Designing a minibinder against a leucine-rich repeat protein

The target was a leucine-rich repeat domain-containing protein from Algoriphagus lacus.

Target sequence: MEGLELSELKEFEVHYCNALESVNGITGFSNNLIKVVFDNCKKLKYYEGLRFALNIEVLIMTNCGDIPSLFWLSDLKKLKLLNFFNTKLVDGDTSFCLPIDEVIFKNQNYYNFKQVDFDRNN

Starting binder sequence: MRASALLRIVPPTGASASDIDEIEFTAQFGPDAPPITVRKLRTELSADGKEAYLIFFAVDGGVLRLRMSPEQADEFLAELREALRRR

Structure prediction before any mutation:
Amino acid sequence: MEGLELSELKEFEVHYCNALESVNGITGFSNNLIKVVFDNCKKLKYYEGLRFALNIEVLIMTNCGDIPSLFWLSDLKKLKLLNFFNTKLVDGDTSFCLPIDEVIFKNQNYYNFKQVDFDRNN
Amino acid sequence: MRASALLRIVPPTGASASDIDEIEFTAQFGPDAPPITVRKLRTELSADGKEAYLIFFAVDGGVLRLRMSPEQADEFLAELREALRRR
Repeated sequence: MEGLELSELKEFEVHYCNALESVNGITGFSNNLIKVVFDNCKKLKYYEGLRFALNIEVLIMTNCGDIPSLFWLSDLKKLKLLNFFNTKLVDGDTSFCLPIDEVIFKNQNYYNFKQVDFDRNN
Repeated sequence: MRASALLRIVPPTGASASDIDEIEFTAQFGPDAPPITVRKLRTELSADGKEAYLIFFAVDGGVLRLRMSPEQADEFLAELREALRRR
């Protein structure tokens, strides 16, 4: 038995997995994912596989390894909450976060949009 | 749709009786993903009974939490029980 397909997986959370470097292979169970959490995954650096999780509504990447770019957020049309607090965005381009209802991150001087630009009090 | 969870029970090097609580679980996010060795598995159902949670505690302190249908969880747990029986 080589493995089990988790095609009905709805939430996927990983906490304190210090050997994890990539999530590019989640395509096999991404169709039903609603919530994805990476927390304290300090070696994580290849995030682009998340682009295939087209139905996610909540994405949390807190206290994790640096994110090279968030360009792939444009594929995530249902994303309502994005939180990458204490995770650095290398290219500094937070413009891909603008369509998302709730966005949480720690400001860096080189980001083009800051947390205040995402505070939605209306 | 091609990703798989590969469960492998690793015999203890020291042959400890408590080693039946250790489970090697590989979550494959691609062919290069490192395996996660699970020391404890916890299962829960949602209050309405429509969701199942599988919570894997890794020996290195990592935690993997999965939410799925109860039917999918039963299938996974059946595979796990069979693997443990063959030890």

All structures and effects on binding described here were computed, and none was measured in an experiment.

In round 1, the binder swaps A3->Q + A5->M + I36->Q left predicted affinity about level, so the starting design remained the reference, the running best on which each round built. Binder Q3 reached target G28 and M5 grazed target G3 and L4, but binder F29 lost its packing against target F12.

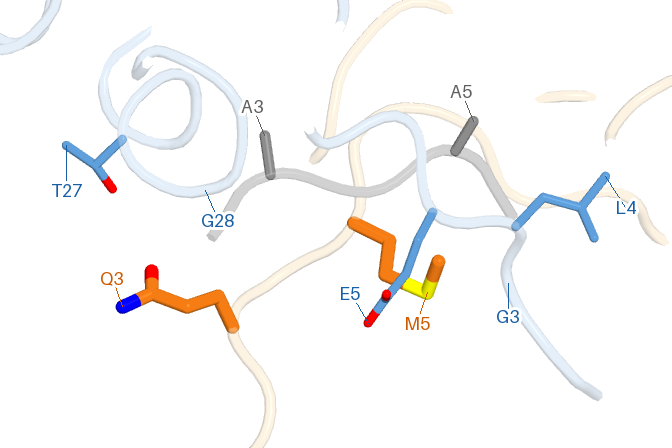
A5->M and A3->Q near target G3, L4 and G28, with old side chains gray, new ones orange and target residues blue. Only one of the repeated predictions is pictured each time, with dashes for its possible hydrogen bonds; only those that persist from model to model count as bonds in the text.

Round 2, L6->K + R67->S, scored below the reference and could not be docked reliably. Binder L6 had rested on target G3, while R67 had made backbone hydrogen bonds to target K10 and E11 and a salt bridge to E11. Serine cannot supply that charge, which was one possible cost.

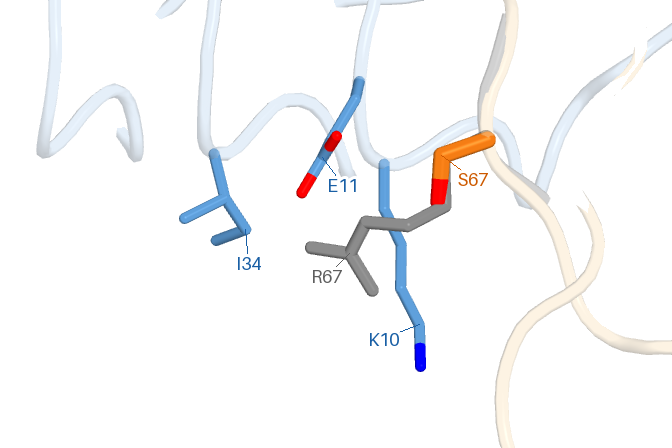
R67->S near target K10 and E11.

With L66->V + M68->F + E79->K in round 3, predicted affinity fell sharply. Binder L66 and M68, on strand 5, had together covered the hydrophobic target residues L6, L9 and F12, whereas E79 had only brushed target M1. Reshaping the pair may have spoiled the fit, but there was no dependable model to inspect.

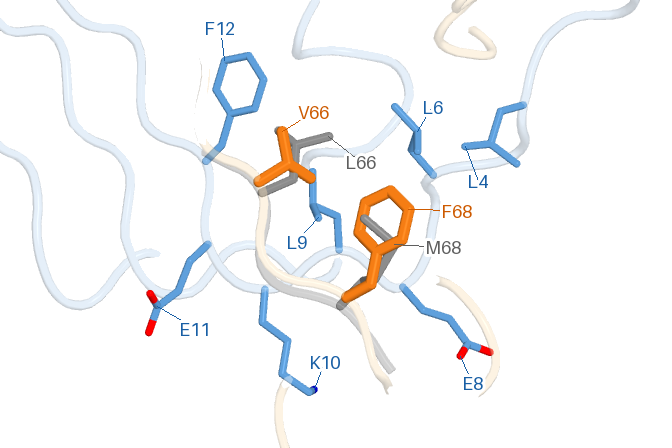
L66->V and M68->F near target L6, L9 and F12.

Round 4's A5->L + E51->S + G61->L was expected to hurt binding. Serine removed the charge that binder E51 had paired with target K10, and the leucines added bulk where the binder had skimmed target E2, H15 and Y16. The variant's placement was uncertain, leaving the cause open.

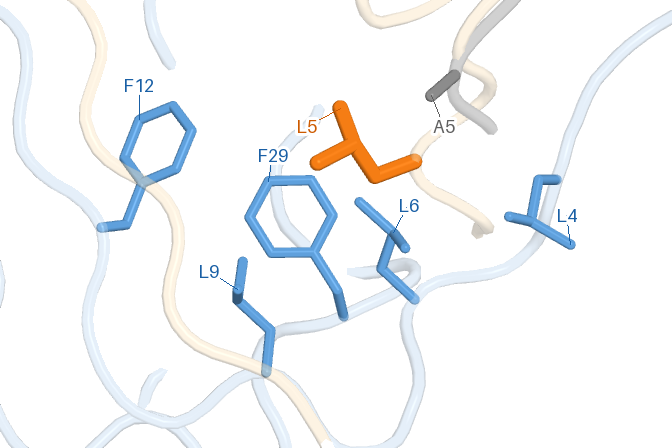
A5->L, overlaid on the earlier pose, near target L6, L9, F12 and F29.

In round 5, F29->W + G30->H + L64->K lowered predicted affinity, and no trustworthy complex emerged. Binder F29 and L64 had both leaned on target F12, with G30 just reaching target G25. A charged lysine plausibly suited that nonpolar surface poorly, though it was not tested alone.

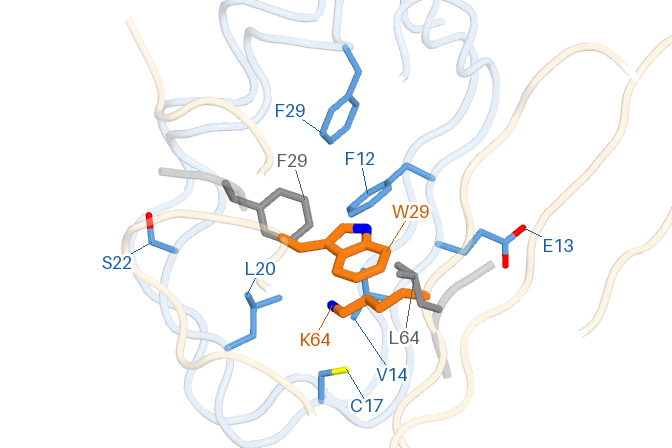
F29->W and L64->K, overlaid on the earlier pose, near target F12, V14 and F29.

Round 6, R2->V + E75->G, scored about the same as the reference and was not kept. Neither binder position held a stable contact before or after, which probably explains the tolerance, although a few contacts shifted elsewhere.

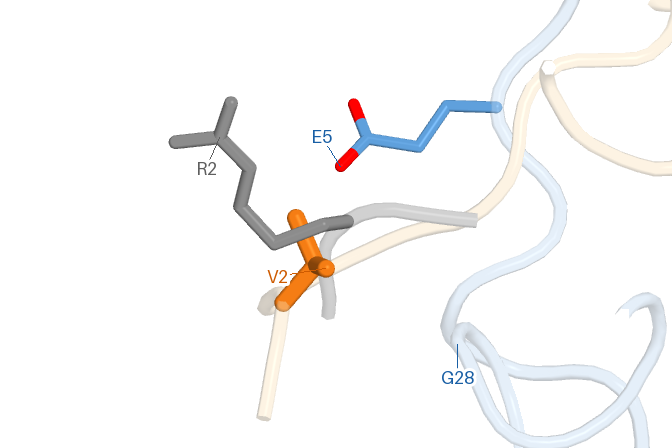
R2->V near target E5 and G28.

With L7->V + G30->F in round 7, predicted affinity rose sharply. Binder G30 had offered no side chain, whereas F30 lay against target F12, L20, V23, G25 and F29, a largely nonpolar patch well suited to an aromatic ring. Binder F29 gave up target F12. On strand 1, the previously unengaged position 7 now formed a backbone hydrogen bond with target L4 and packed against target L6. Either swap could have driven the gain, and both entered the new reference.

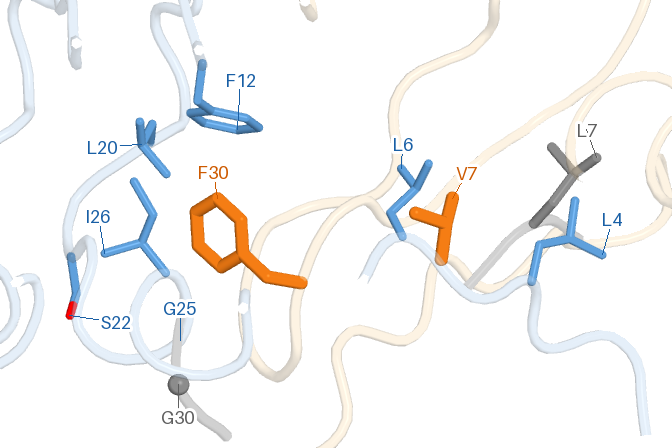
G30->F and L7->V near target L4, L6, F12, L20 and G25.

Round 8, S4->K + F30->Q + F76->Y, was expected to give a far weaker binder. Binder Q30 hydrogen-bonded to the target backbone at S22 and I26 but abandoned target F12, L20 and V23, suggesting that polar bonds were a poor trade for hydrophobic burial. Binder Y76 also lost target L6, while K4 picked up target E5.

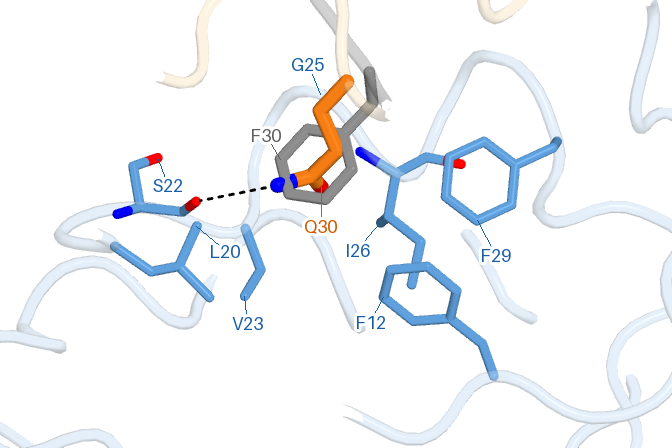
F30->Q near target F12, S22, I26 and F29.

In round 9, M68->W + F76->M scored far below the reference. Binder W68 kept target L6 and L9 and added E8, while M76 held target L4 but exchanged L6 for E5. The salt bridge from binder E51 to target K10 also disappeared. The bulky indole or the missing phenyl ring may have unsettled the region.

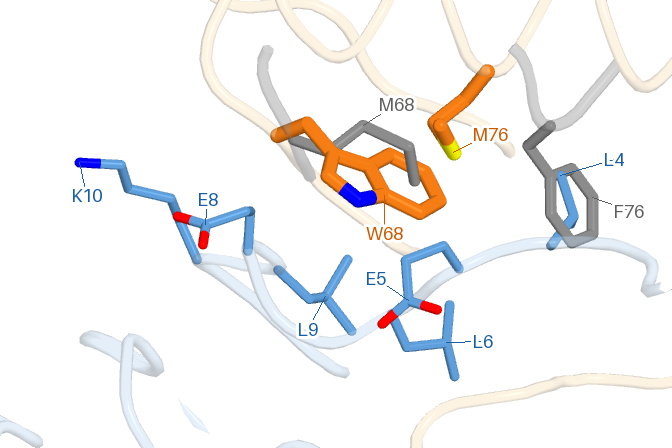
M68->W and F76->M near target L4, L6, E8 and L9.

Round 10 brought A33->I + I36->L + Q72->D, and predicted affinity fell. Binder Q72 had packed against target L6 and E8 and hydrogen-bonded to the E8 backbone. Aspartate instead set a negative charge near that glutamate, a likely repulsion. Binder I33 gained packing on target L20 and L36 grazed target C17, but other hydrophobic contacts slipped away.

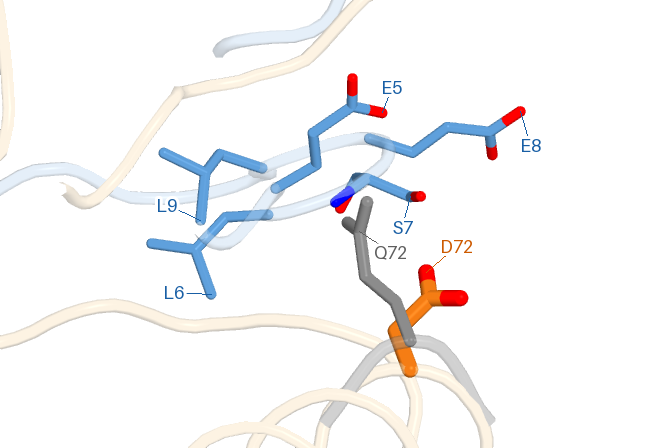
Q72->D near target L6 and E8.

Round 11's A3->M + L64->E + R65->V was expected to hurt badly, and its binding mode could not be settled. Binder L64 had covered target F12 and V14, and R65 had formed a salt bridge with target E13. Putting an acid on the nonpolar patch while removing the neighbouring charge pair offered a likely explanation.

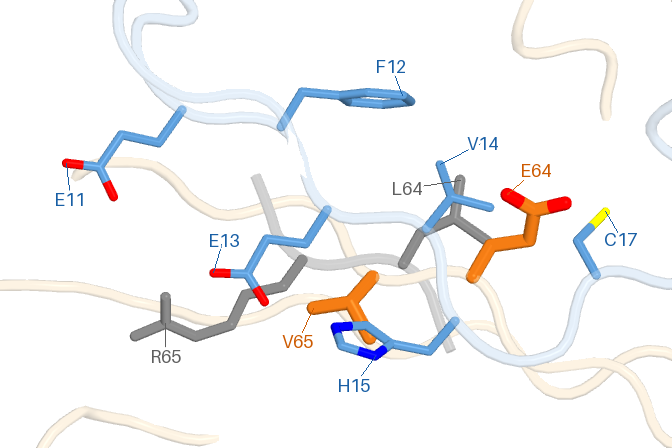
R65->V and L64->E near target F12, E13 and V14.

In round 12, F30->W + R67->H scored below the reference. Binder W30 touched the same target residues as phenylalanine, so its extra size brought no new partners. Binder H67 preserved the backbone pairing but replaced the salt bridge to target E11 with a hydrogen bond, possibly a weaker link.

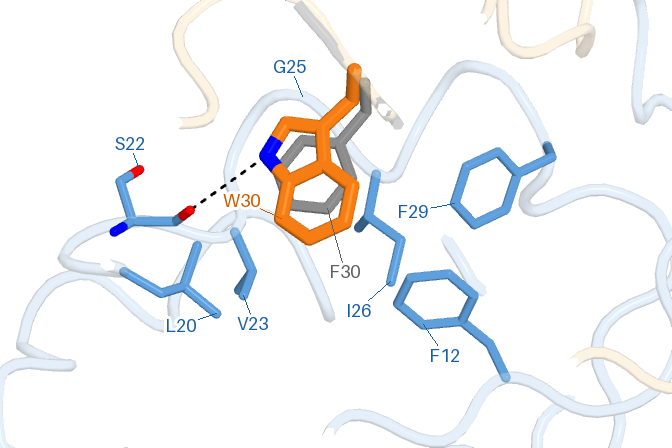
F30->W near target F12, L20, V23 and F29.

Predicted affinity dropped steeply in round 13, with G62->N + L64->I. Binder N62 packed against target Y16 and C17, and I64 retained target F12 and V14. Elsewhere, binder R8 gained a salt bridge to target E2 and Q72 lost its bond to the target E8 backbone. These contacts did not explain so large a fall.

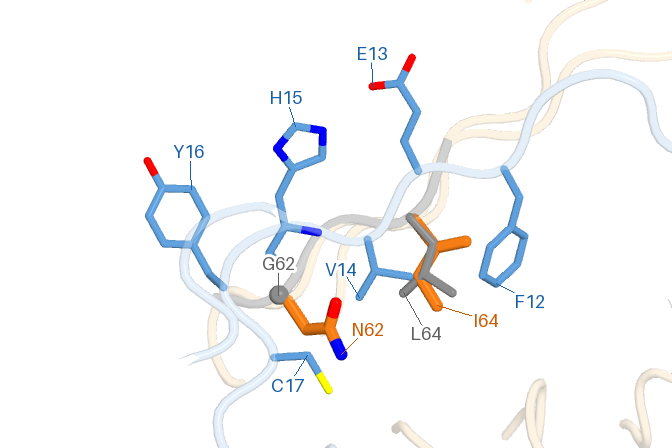
L64->I and G62->N near target F12, V14, Y16 and C17.

Round 14, A3->L + A5->S + I9->L, was expected to yield a weaker binder. Binder A5 had paired backbones with target L6 and packed against target L6 and F29, while I9 had rested on target L4. None of the replacements made a lasting contact, suggesting that strand 1 had loosened.

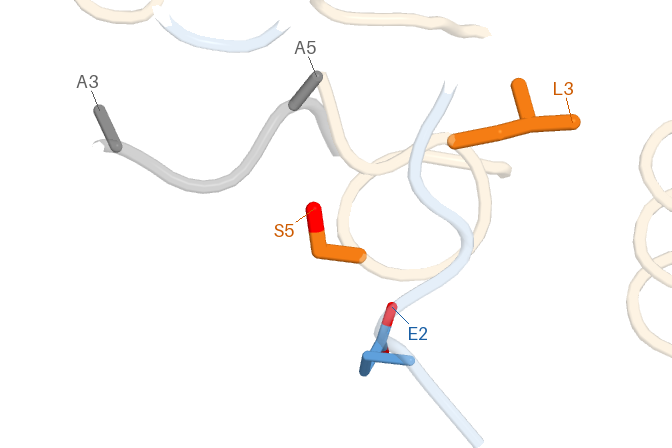
A5->S and A3->L near target E2.

In round 15, A5->F + E51->D + V63->I raised predicted affinity and became the reference. Binder F5 kept alanine's contacts and extended to target L9 and F12. Binder D51 preserved the salt bridge to target K10, and I63 the backbone bond to target H15. The ring's wider hydrophobic coverage was a plausible source of the gain, though no variant isolated it.

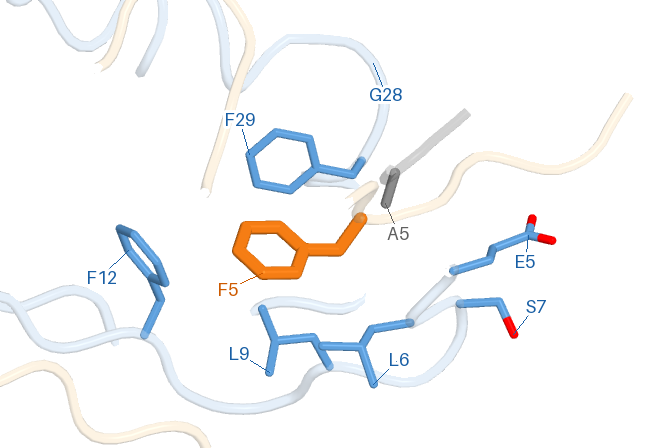
A5->F near target L6, L9, F12 and F29.

Round 16, V10->L + R65->S + L66->E, scored far below that reference. Binder S65 kept its backbone bond to target E13 but lost the salt bridge. Binder E66 sat against target L9 and F12 as leucine had, probably at the cost of stripping water from a carboxylate. Binder L10 stayed clear of the target.

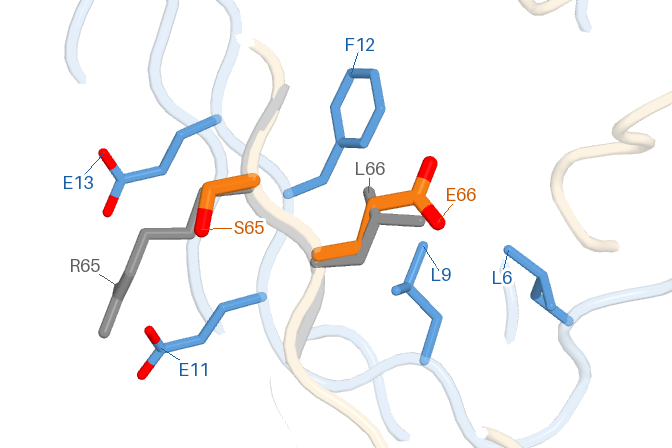
L66->E and R65->S near target L9, F12 and E13.

Round 17's G62->S + L64->V + A83->V was expected to help, and all three swaps were kept. Binder S62 turned a glancing contact into a hydrogen bond to the target Y16 backbone and packing on target C17. The smaller V64 held target V14 but released F12, which binder F29 now touched again. Binder V83 only grazed target L4. The new bond and the repacking may both have contributed.

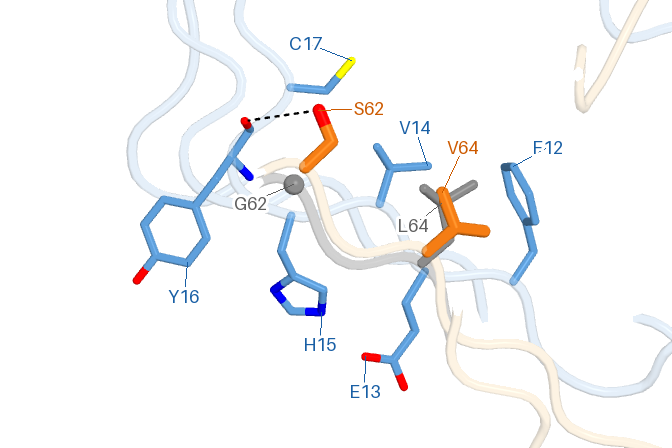
L64->V and G62->S near target F12, V14, Y16 and C17.

The round 17 design was the best overall and scored far above the start, with a confidently modelled interface. It carried A5->F + L7->V + G30->F + E51->D + G62->S + V63->I + L64->V + A83->V.

Final binder sequence: MRASFLVRIVPPTGASASDIDEIEFTAQFFPDAPPITVRKLRTELSADGKDAYLIFFAVDGSIVRLRMSPEQADEFLAELREVLRRR

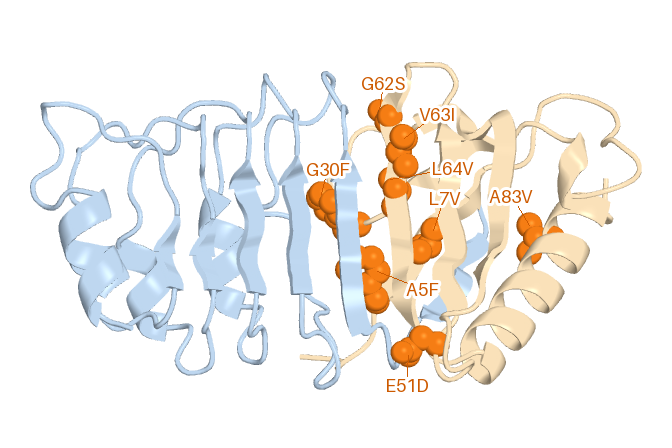
The final complex, with the target pale blue, the binder pale orange and side chains changed from the start as orange spheres.

Overall, the predictions favored a binder that paired backbones with two stretches of the target: binder positions 5, 7 and 9 with target L6, L4 and E2, and positions 63, 65 and 67 with target H15, E13, E11 and K10. They favored phenylalanine at binder 5 and 30, around target F12, with binder V7, I9, V64, L66, M68 and F76 covering the adjoining hydrophobic surface. The preferred polar residues were arginines at 65 and 67 for target E13 and E11, an acid at 51 for target K10, and S62 and Q72 for hydrogen bonds to the target backbone.

The predictions disfavored designs with charges at binder 64 or 66, polar residues at 5 or 30, an acid at 72, aromatic bulk at 68, or the loss of either arginine. Even similar side chains, such as W30 and I64, appeared in lower-scoring designs. Because every round combined swaps, each preference at a single position remained an inference.